Researcher: A methionine stands among charged residues on a helix of our target, histidinol phosphate phosphatase from Massilia, just ahead of a hydrophobic stretch.

The target sequence is: MLQTDLSHYTLAELRTLRHKVDKEITRRRQDDMKEARRRILAIANNVGLSVDELAAGSIGKQARKSVPRYRNPADSSQTWAGHGRQPRWMINGLANGKTLDDFRA

The starting minibinder, 88 residues long, is: SEEEEEEEEEEEEEEEEKAMKRLLSIMLYNLAKYLMREIENSPHADEFRKRLEEIAKELEKNPGDEEVLFRLIDELMEILRSMREEDQ

In silico complex, binder last:
């Protein structure tokens, strides 16, 4: 399939072939990185660690890990770490005139 | 131009890939350190801790190394599987 004698190609064709190979290598490495991420997250979930604990550099669980930054005052089981997409309960509260301070945990 | 735009895309892809590799290495390092603390009263606890410590050291020496990262993920999963077979 791939020819071993590259002398048949023009310089332009060789540059195109090199680019295609580089792109495919990059795509495969990106797929591998997604798989590595998935495996690391699966292990973390298996042992009860959150992504935030792993990514923030908290080595192991600290006993003083604080509560989430925000909590729904009407349902204390609904929390939000303070980044990413806001939960519906926070969006609704802000729309009704509450402030972020009203939700601080 | 087109060539200038193509070069900027390649630089962005390399930077994103490098950042992803670094993030994953940090996460795996923290996971290994956590597991070292969690292992207690296992028949092979010292062996598992030693292997986990070597993983952490290798990640410190080779931050963002893709081949090291994949190998150590596999080794960590094997350690975890071995710990579970011991409990069974």
């Amino acid at each position: 399939m791939l020819q071993t004698d590259l002398s048949h190609y023009t310089l332009a064709e060789l540059r195109t072939l090199r680019h295609k190979v580089d792109k495919e290598i990059t795509r495969r490495r990106q797929d591998d990185m997604k798989e590595a991420r998935r495996r690391i997250l699966a292990i973390a979930n298996n042992v009860g660690l959150s992504v935030d604990e792993l990514a923030a550099g908290s080595i192991g669980k600290q006993a003083r890990k604080s509560v989430p930054r925000y909590r729904n005052p009407a349902d204390s089981s609904q929390t939000w770490a303070g980044h990413g997409r806001q939960p519906r309960w926070m969006i609704n509260g802000l729309a009704n005139g509450k402030t972020l301070d009203d939700f601080r945990a | 131009s087109e060539e200038e735009e193509e070069e900027e895309e390649e630089e962005e892809e390399e930077e994103e890939e490098k950042a992803m590799k670094r993030l994953l290495s940090i996460m795996l390092y923290n996971l290994a350190k956590y597991l070292m603390r969690e292992i207690e009263n296992s028949p092979h606890a010292d062996e598992f801790r030693k292997r986990l410590e070597e993983i952490a050291k290798e990640l410190e020496k080779n931050p963002g190394d893709e081949e090291v990262l994949f190998r150590l993920i596999d080794e960590l999963m094997e350690i975890l599987r071995s710990m579970r077979e011991e409990d069974q």

How do they meet?

Modeller: Binder helices 1 and 3 lie against that methionine, M33, and the target's I40, I43, V47 and L54. All structures and outcomes here are computed predictions, with none confirmed by experiment. Each round edits the parent sequence, meaning the best binder so far.

Researcher: What happens with E17Q+M27F?

Modeller: In helix 1, E17 grazes target R29, and M27 rests against target I40 and L54. The modelled interface holds level, so the parent sequence stays. Q17 meets target Q30, while F27 keeps the old contacts and adds target A55. There seems to be room for a ring, but little reward.

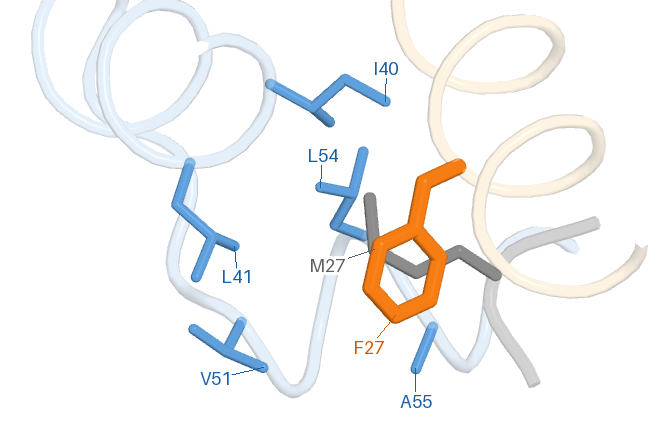
M27F is shown near target I40, L54 and A55, with the old side chain gray, the new one orange and target residues blue. The close-ups each come from a single predicted structure, whose polar contacts are dashed; the text goes by what most predictions agree on, which may be fewer bonds.

Researcher: And L23I+L31W+M77Y?

Modeller: L23 touches target A55, L31 touches target I43 and L54, and M77 reaches that same I43 from helix 3. The modelled interface deteriorates sharply, leaving no reliable placement for the binder. Two large rings may crowd target I43, though no edit is tested alone.

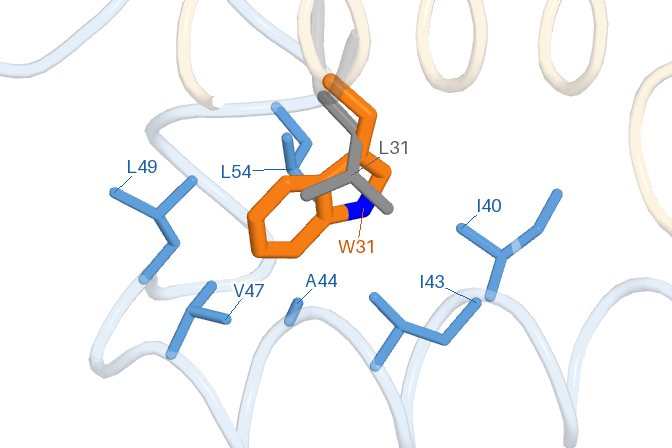
L31W is overlaid on the parent's pose near target I40, I43 and L54.

Researcher: What about M27D+L31F+F70L+R84K?

Modeller: M27 and L31 share target L54, F70 covers target D32, M33 and A36, and R84 hydrogen-bonds to target N46. Here the modelled interface deteriorates greatly, and the pose is uncertain. Putting aspartate's charge against hydrophobic side chains is one plausible cost, since it must give up surrounding water.

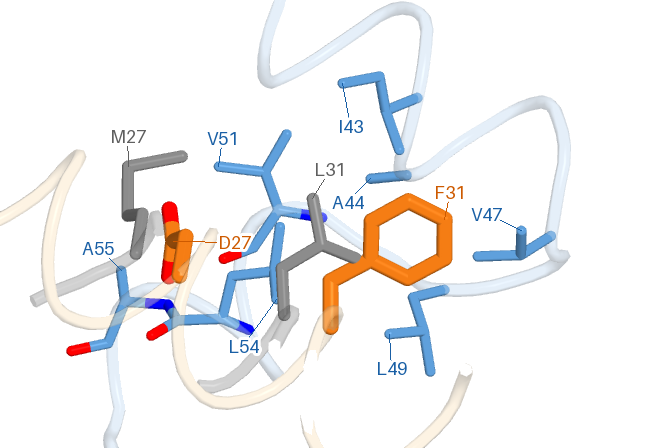
L31F+M27D is overlaid on the parent's pose beside target I43, L54 and A55.

Researcher: How does L35I+L76K+L80Y+R84H fare?

Modeller: L35 and L80 lightly brush target V47, L76 leans on target I43, and R84 bonds to target N46. The modelled interface deteriorates. With no dependable pose, I can only suspect that lysine suits the nonpolar I43 poorly, or that tyrosine crowds its neighbours.

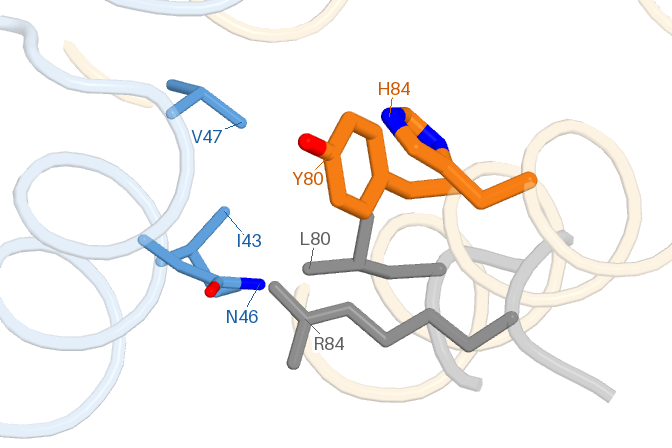
L80Y+R84H appears with target I43, N46 and V47.

Researcher: What comes of L24E+M27I+N30Y+F70Y?

Modeller: L24 and M27 touch target I40, N30 hydrogen-bonds to the backbone of target L54, and F70 lies over target M33. The modelled interface deteriorates severely. The new contacts cannot be trusted, but tyrosine probably cannot reproduce asparagine's short backbone bond, and glutamate would bring charge close to I40.

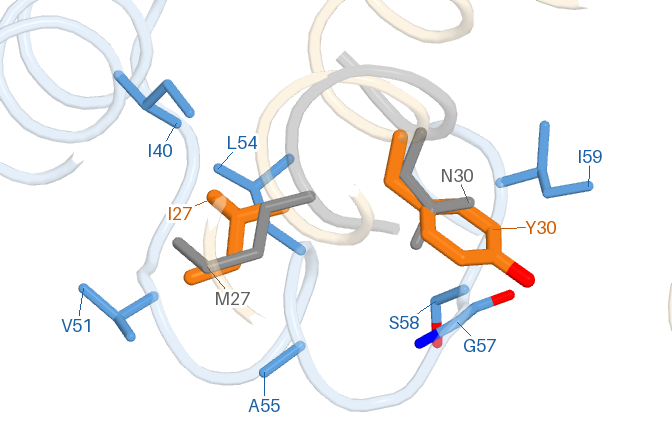
N30Y+M27I is superimposed on the parent's pose near target I40, L54 and G57.

Researcher: And L24W+E66Y+I73W?

Modeller: L24 meets target R37 and I40, E66 sits by target D32 and M33, and I73 fits against target A36, R39 and I40. This round, the modelled interface deteriorates, with no clear pose. Tryptophans approaching I40 from both helices may be too bulky.

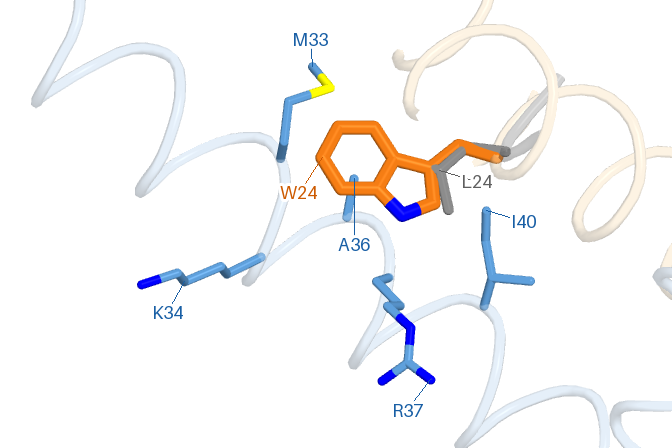
L24W is overlaid on the parent's pose near target M33, R37 and I40.

Researcher: What does L24Y+Y34M+I73W do?

Modeller: L24 and I73 flank target I40, while Y34 rests on target V47 and L49. The modelled interface deteriorates by a wide margin, and the binder's position is unresolved. Crowding is again plausible, although both rounds pair I73W with a ring at binder position 24, so their effects cannot be separated.

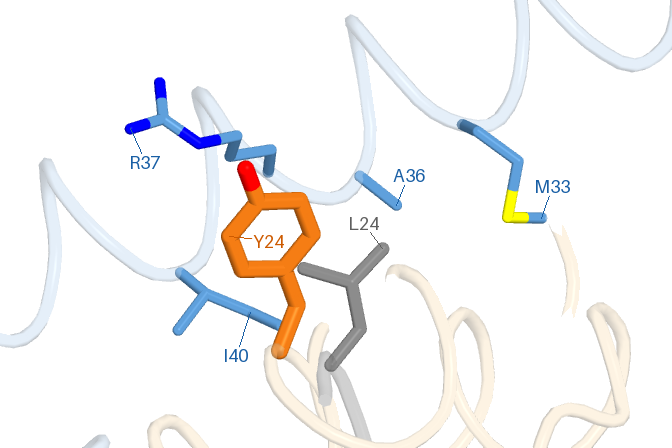
L24Y is superimposed on the parent's pose beside target A36, R37 and I40.

Researcher: What about Y34A+F70L?

Modeller: Y34 covers target V47 and L49, and F70 spans target D32, M33 and A36. The modelled interface is essentially unchanged, and the starting design remains the parent sequence. A34 only skims target L49, and L70 keeps target M33. Neither ring appears essential, which suggests that the earlier loss involving F70L came from its companions.

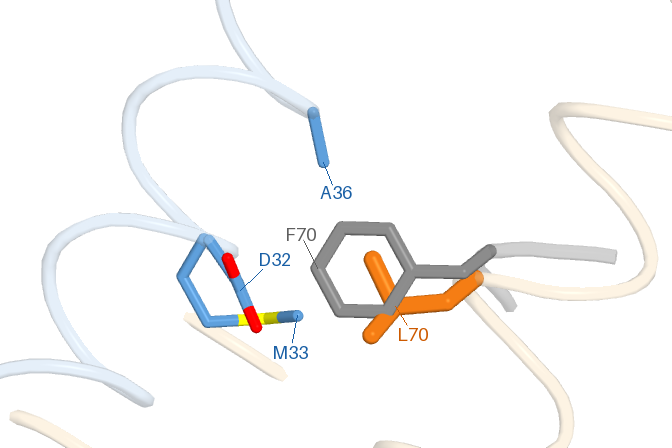
F70L is shown with target D32, M33 and A36.

Researcher: And E14R+L24N?

Modeller: E14 has no consistent partner, and L24 lies against target R37 and I40. The modelled interface improves, so both edits enter the parent sequence. N24 retains those contacts and adds hydrogen bonds to target R37 and the backbone of target M33, while R14 finds no lasting contact. A compact, neutral amide may satisfy polar groups here without the charge of glutamate or the bulk of a ring. That makes L24N the likelier contributor, though it is not isolated.

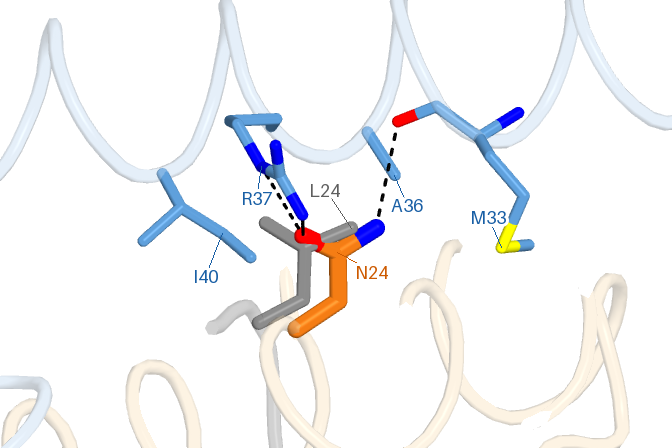
L24N appears among target M33, A36, R37 and I40.

Researcher: How does L23Y+L31I+Y34E+E86N compare?

Modeller: In this parent, L23 touches target A55, and L31 nestles among target I43, A44 and L54. Y34 contacts target V47, L49 and I59 and hydrogen-bonds to target H83, while E86 grazes target R85. The modelled interface deteriorates steeply, with no credible pose. Tryptophan, phenylalanine and isoleucine at binder position 31 all accompany large losses, hinting that leucine's shape matters, but other edits are always present.

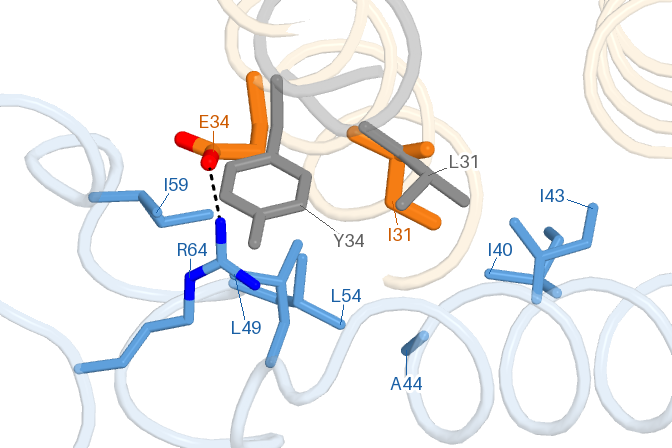
L31I+Y34E is overlaid on the parent's pose near target I43, L49 and L54.

Researcher: What follows from E13A+E17V+I26R+M27L?

Modeller: Along helix 1, E13 brushes target K23 and T26, E17 forms a salt bridge with target R29, I26 meets target A55, and M27 meets target R37 and L54. With these edits the modelled interface improves, and all are carried forward. V17 lies against target R29 and Q30, L27 against target L54 and A55, and A13 and R26 make only glancing contact. Binder E66 now pairs with target R29, so valine may add nonpolar contact while that arginine keeps a charged partner. The credit belongs to the set.

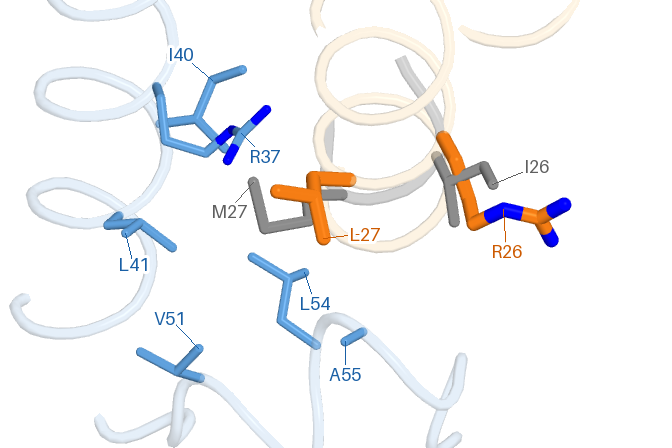
M27L+I26R is shown near target R37, L54 and A55.

Researcher: And Y34F+R84Q?

Modeller: Y34 sits on target V47 and L49, and R84 hydrogen-bonds to the side chain and backbone of target N46. The modelled interface stays much the same, and neither edit is kept. F34 holds those contacts and adds target I59, while Q84 still bonds to N46. Each replacement seems to preserve the relevant chemistry.

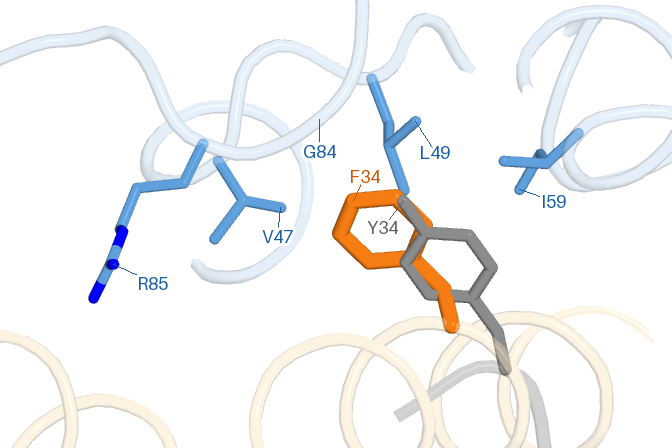
Y34F appears near target V47, L49 and I59, with the old binder laid onto the new pose.

Researcher: What about E10L+A13L+K21L?

Modeller: E10 lies against target H19 and K23, A13 skims target T26 and Q30, and K21 touches target M33 near the like charge of target R29. The modelled interface improves, making this the parent sequence. L10 spreads across target H19, D22, K23 and T26, L13 reaches T26, and L21 keeps M33. Binder R14 also gains a salt bridge with target D22. The leucines probably cover the carbon-rich parts of polar side chains while removing a repulsion, though their separate shares are unknown.

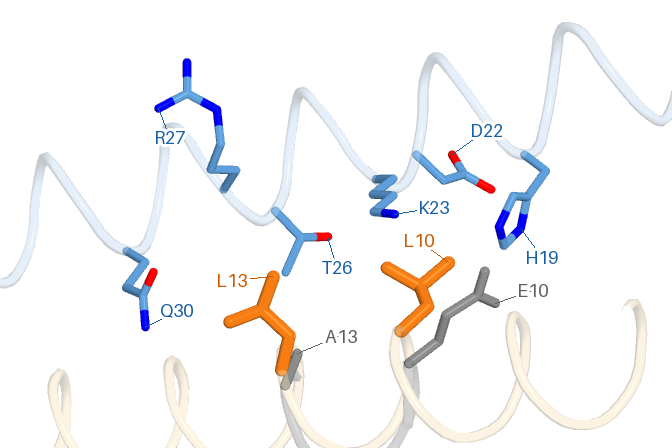
E10L+A13L is shown beside target H19, D22, K23 and T26.

Researcher: How does A19R+M20D+E67D turn out?

Modeller: Binder A19 and E67 lack regular partners, whereas M20 touches target Q30, M33 and K34. There is no real change in the modelled interface, so the parent sequence stands. D20 keeps M33 and forms a salt bridge with target R37, but binder L13 loses target T26. Gains and losses may cancel.

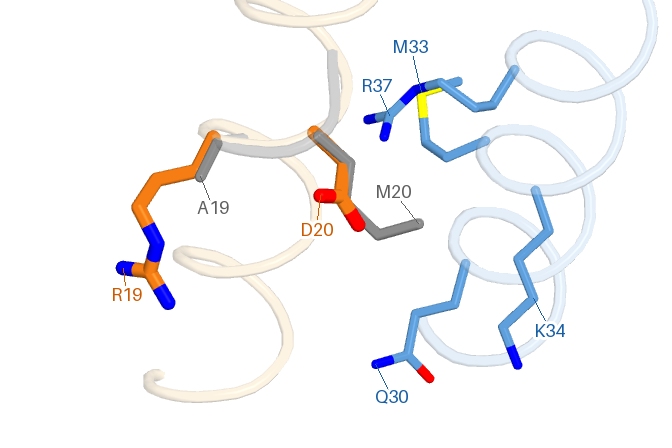
M20D+A19R appears with target Q30, M33, K34 and R37.

Researcher: And E7K+E38S+L69F?

Modeller: E7 hydrogen-bonds to target H19, E38 has no persistent contact, and L69 touches target M33. The modelled interface neither improves nor deteriorates appreciably, and the edits are dropped. F69 extends to target A36 and I40, but K7 only grazes H19, and binder N24 loses its bond to target R37 and its contact with I40. The ring may compete with N24 for space.

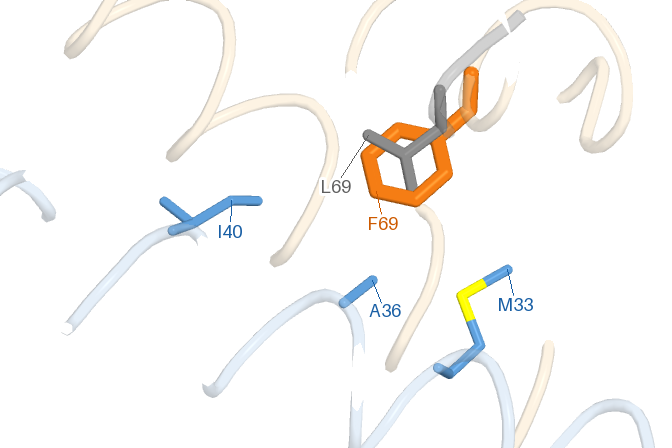
L69F is shown against target M33, A36 and I40.

Researcher: What happens with L13A+M77E?

Modeller: L13 rests on target T26, and M77 on target I43. The modelled interface holds steady, leaving the parent sequence in place. A13 scarcely reaches T26, while E77 keeps I43 and pairs with target R39. Either L13 contributes little, or the new salt bridge offsets its removal.

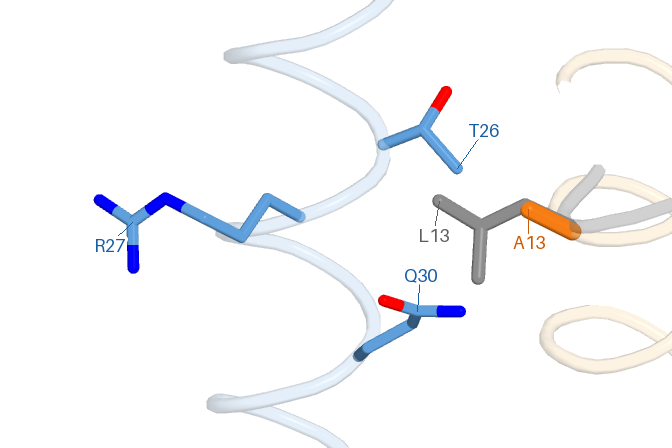
L13A appears beside target T26, R27 and Q30.

Researcher: And A19R+E54A?

Modeller: Neither A19 in helix 1 nor E54 in helix 2 consistently touches the target. The modelled interface is about the same, and the edits are not adopted. Neither replacement finds a partner, which probably explains the result, although the binder's own R37 gains a hydrogen bond to the backbone of target I59.

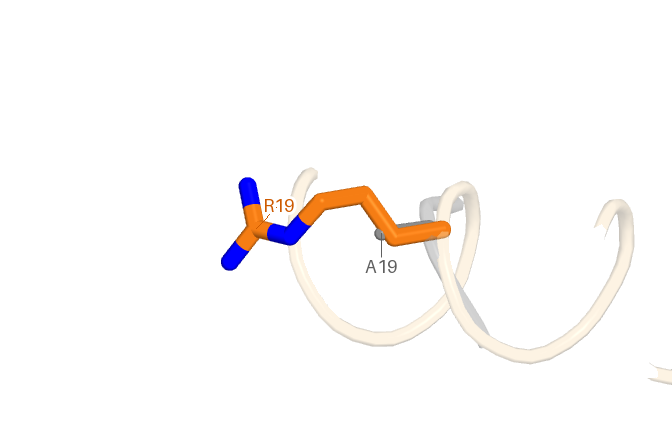
A19R is shown with no target residue close enough to draw.

Researcher: Which design is best overall?

Modeller: The one that accumulates E14R+L24N, then E13A+E17V+I26R+M27L, then E10L+A13L+K21L. Its modelled interface improves greatly over the start and is predicted with confidence.

Its sequence is: SEEEEEEEELEELREEVKAMLRLNSRLLYNLAKYLMREIENSPHADEFRKRLEEIAKELEKNPGDEEVLFRLIDELMEILRSMREEDQ

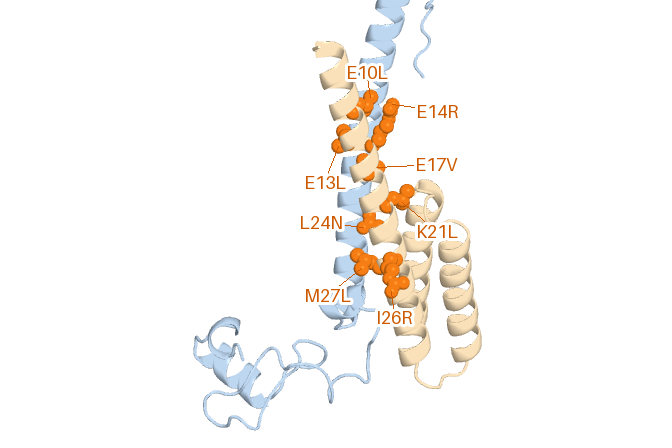
The whole final complex shows the target in pale blue and the binder in pale orange, with side chains that differ from the start as orange spheres.

Researcher: So what does this target want from a binder?

Modeller: The predictions favor a core of medium-sized hydrophobic side chains, with binder L27, L28, L31, I73 and L76 covering target I40, I43 and L54. Around it they favor well-placed polar groups: binder N24 for target R37 and the M33 backbone, N30 for the target's L54 backbone, and a hydrogen-bonding residue at 84 for target N46. Binder R14, E66 and D74 complement the charges of target D22, R29 and R39, respectively.

They also favor extending nonpolar contact along helix 1, with binder L10, V17 and L21 following the target helix from H19 to M33. Binder positions 34 and 70 tolerate smaller nonpolar residues, and extra salt bridges from 20 or 77 bring no evident gain. The changes to avoid, judging from combined edits, are large rings at binder positions 24, 30 and 73, replacements for L31, and charges at 27 or 76, where the target offers a hydrophobic surface.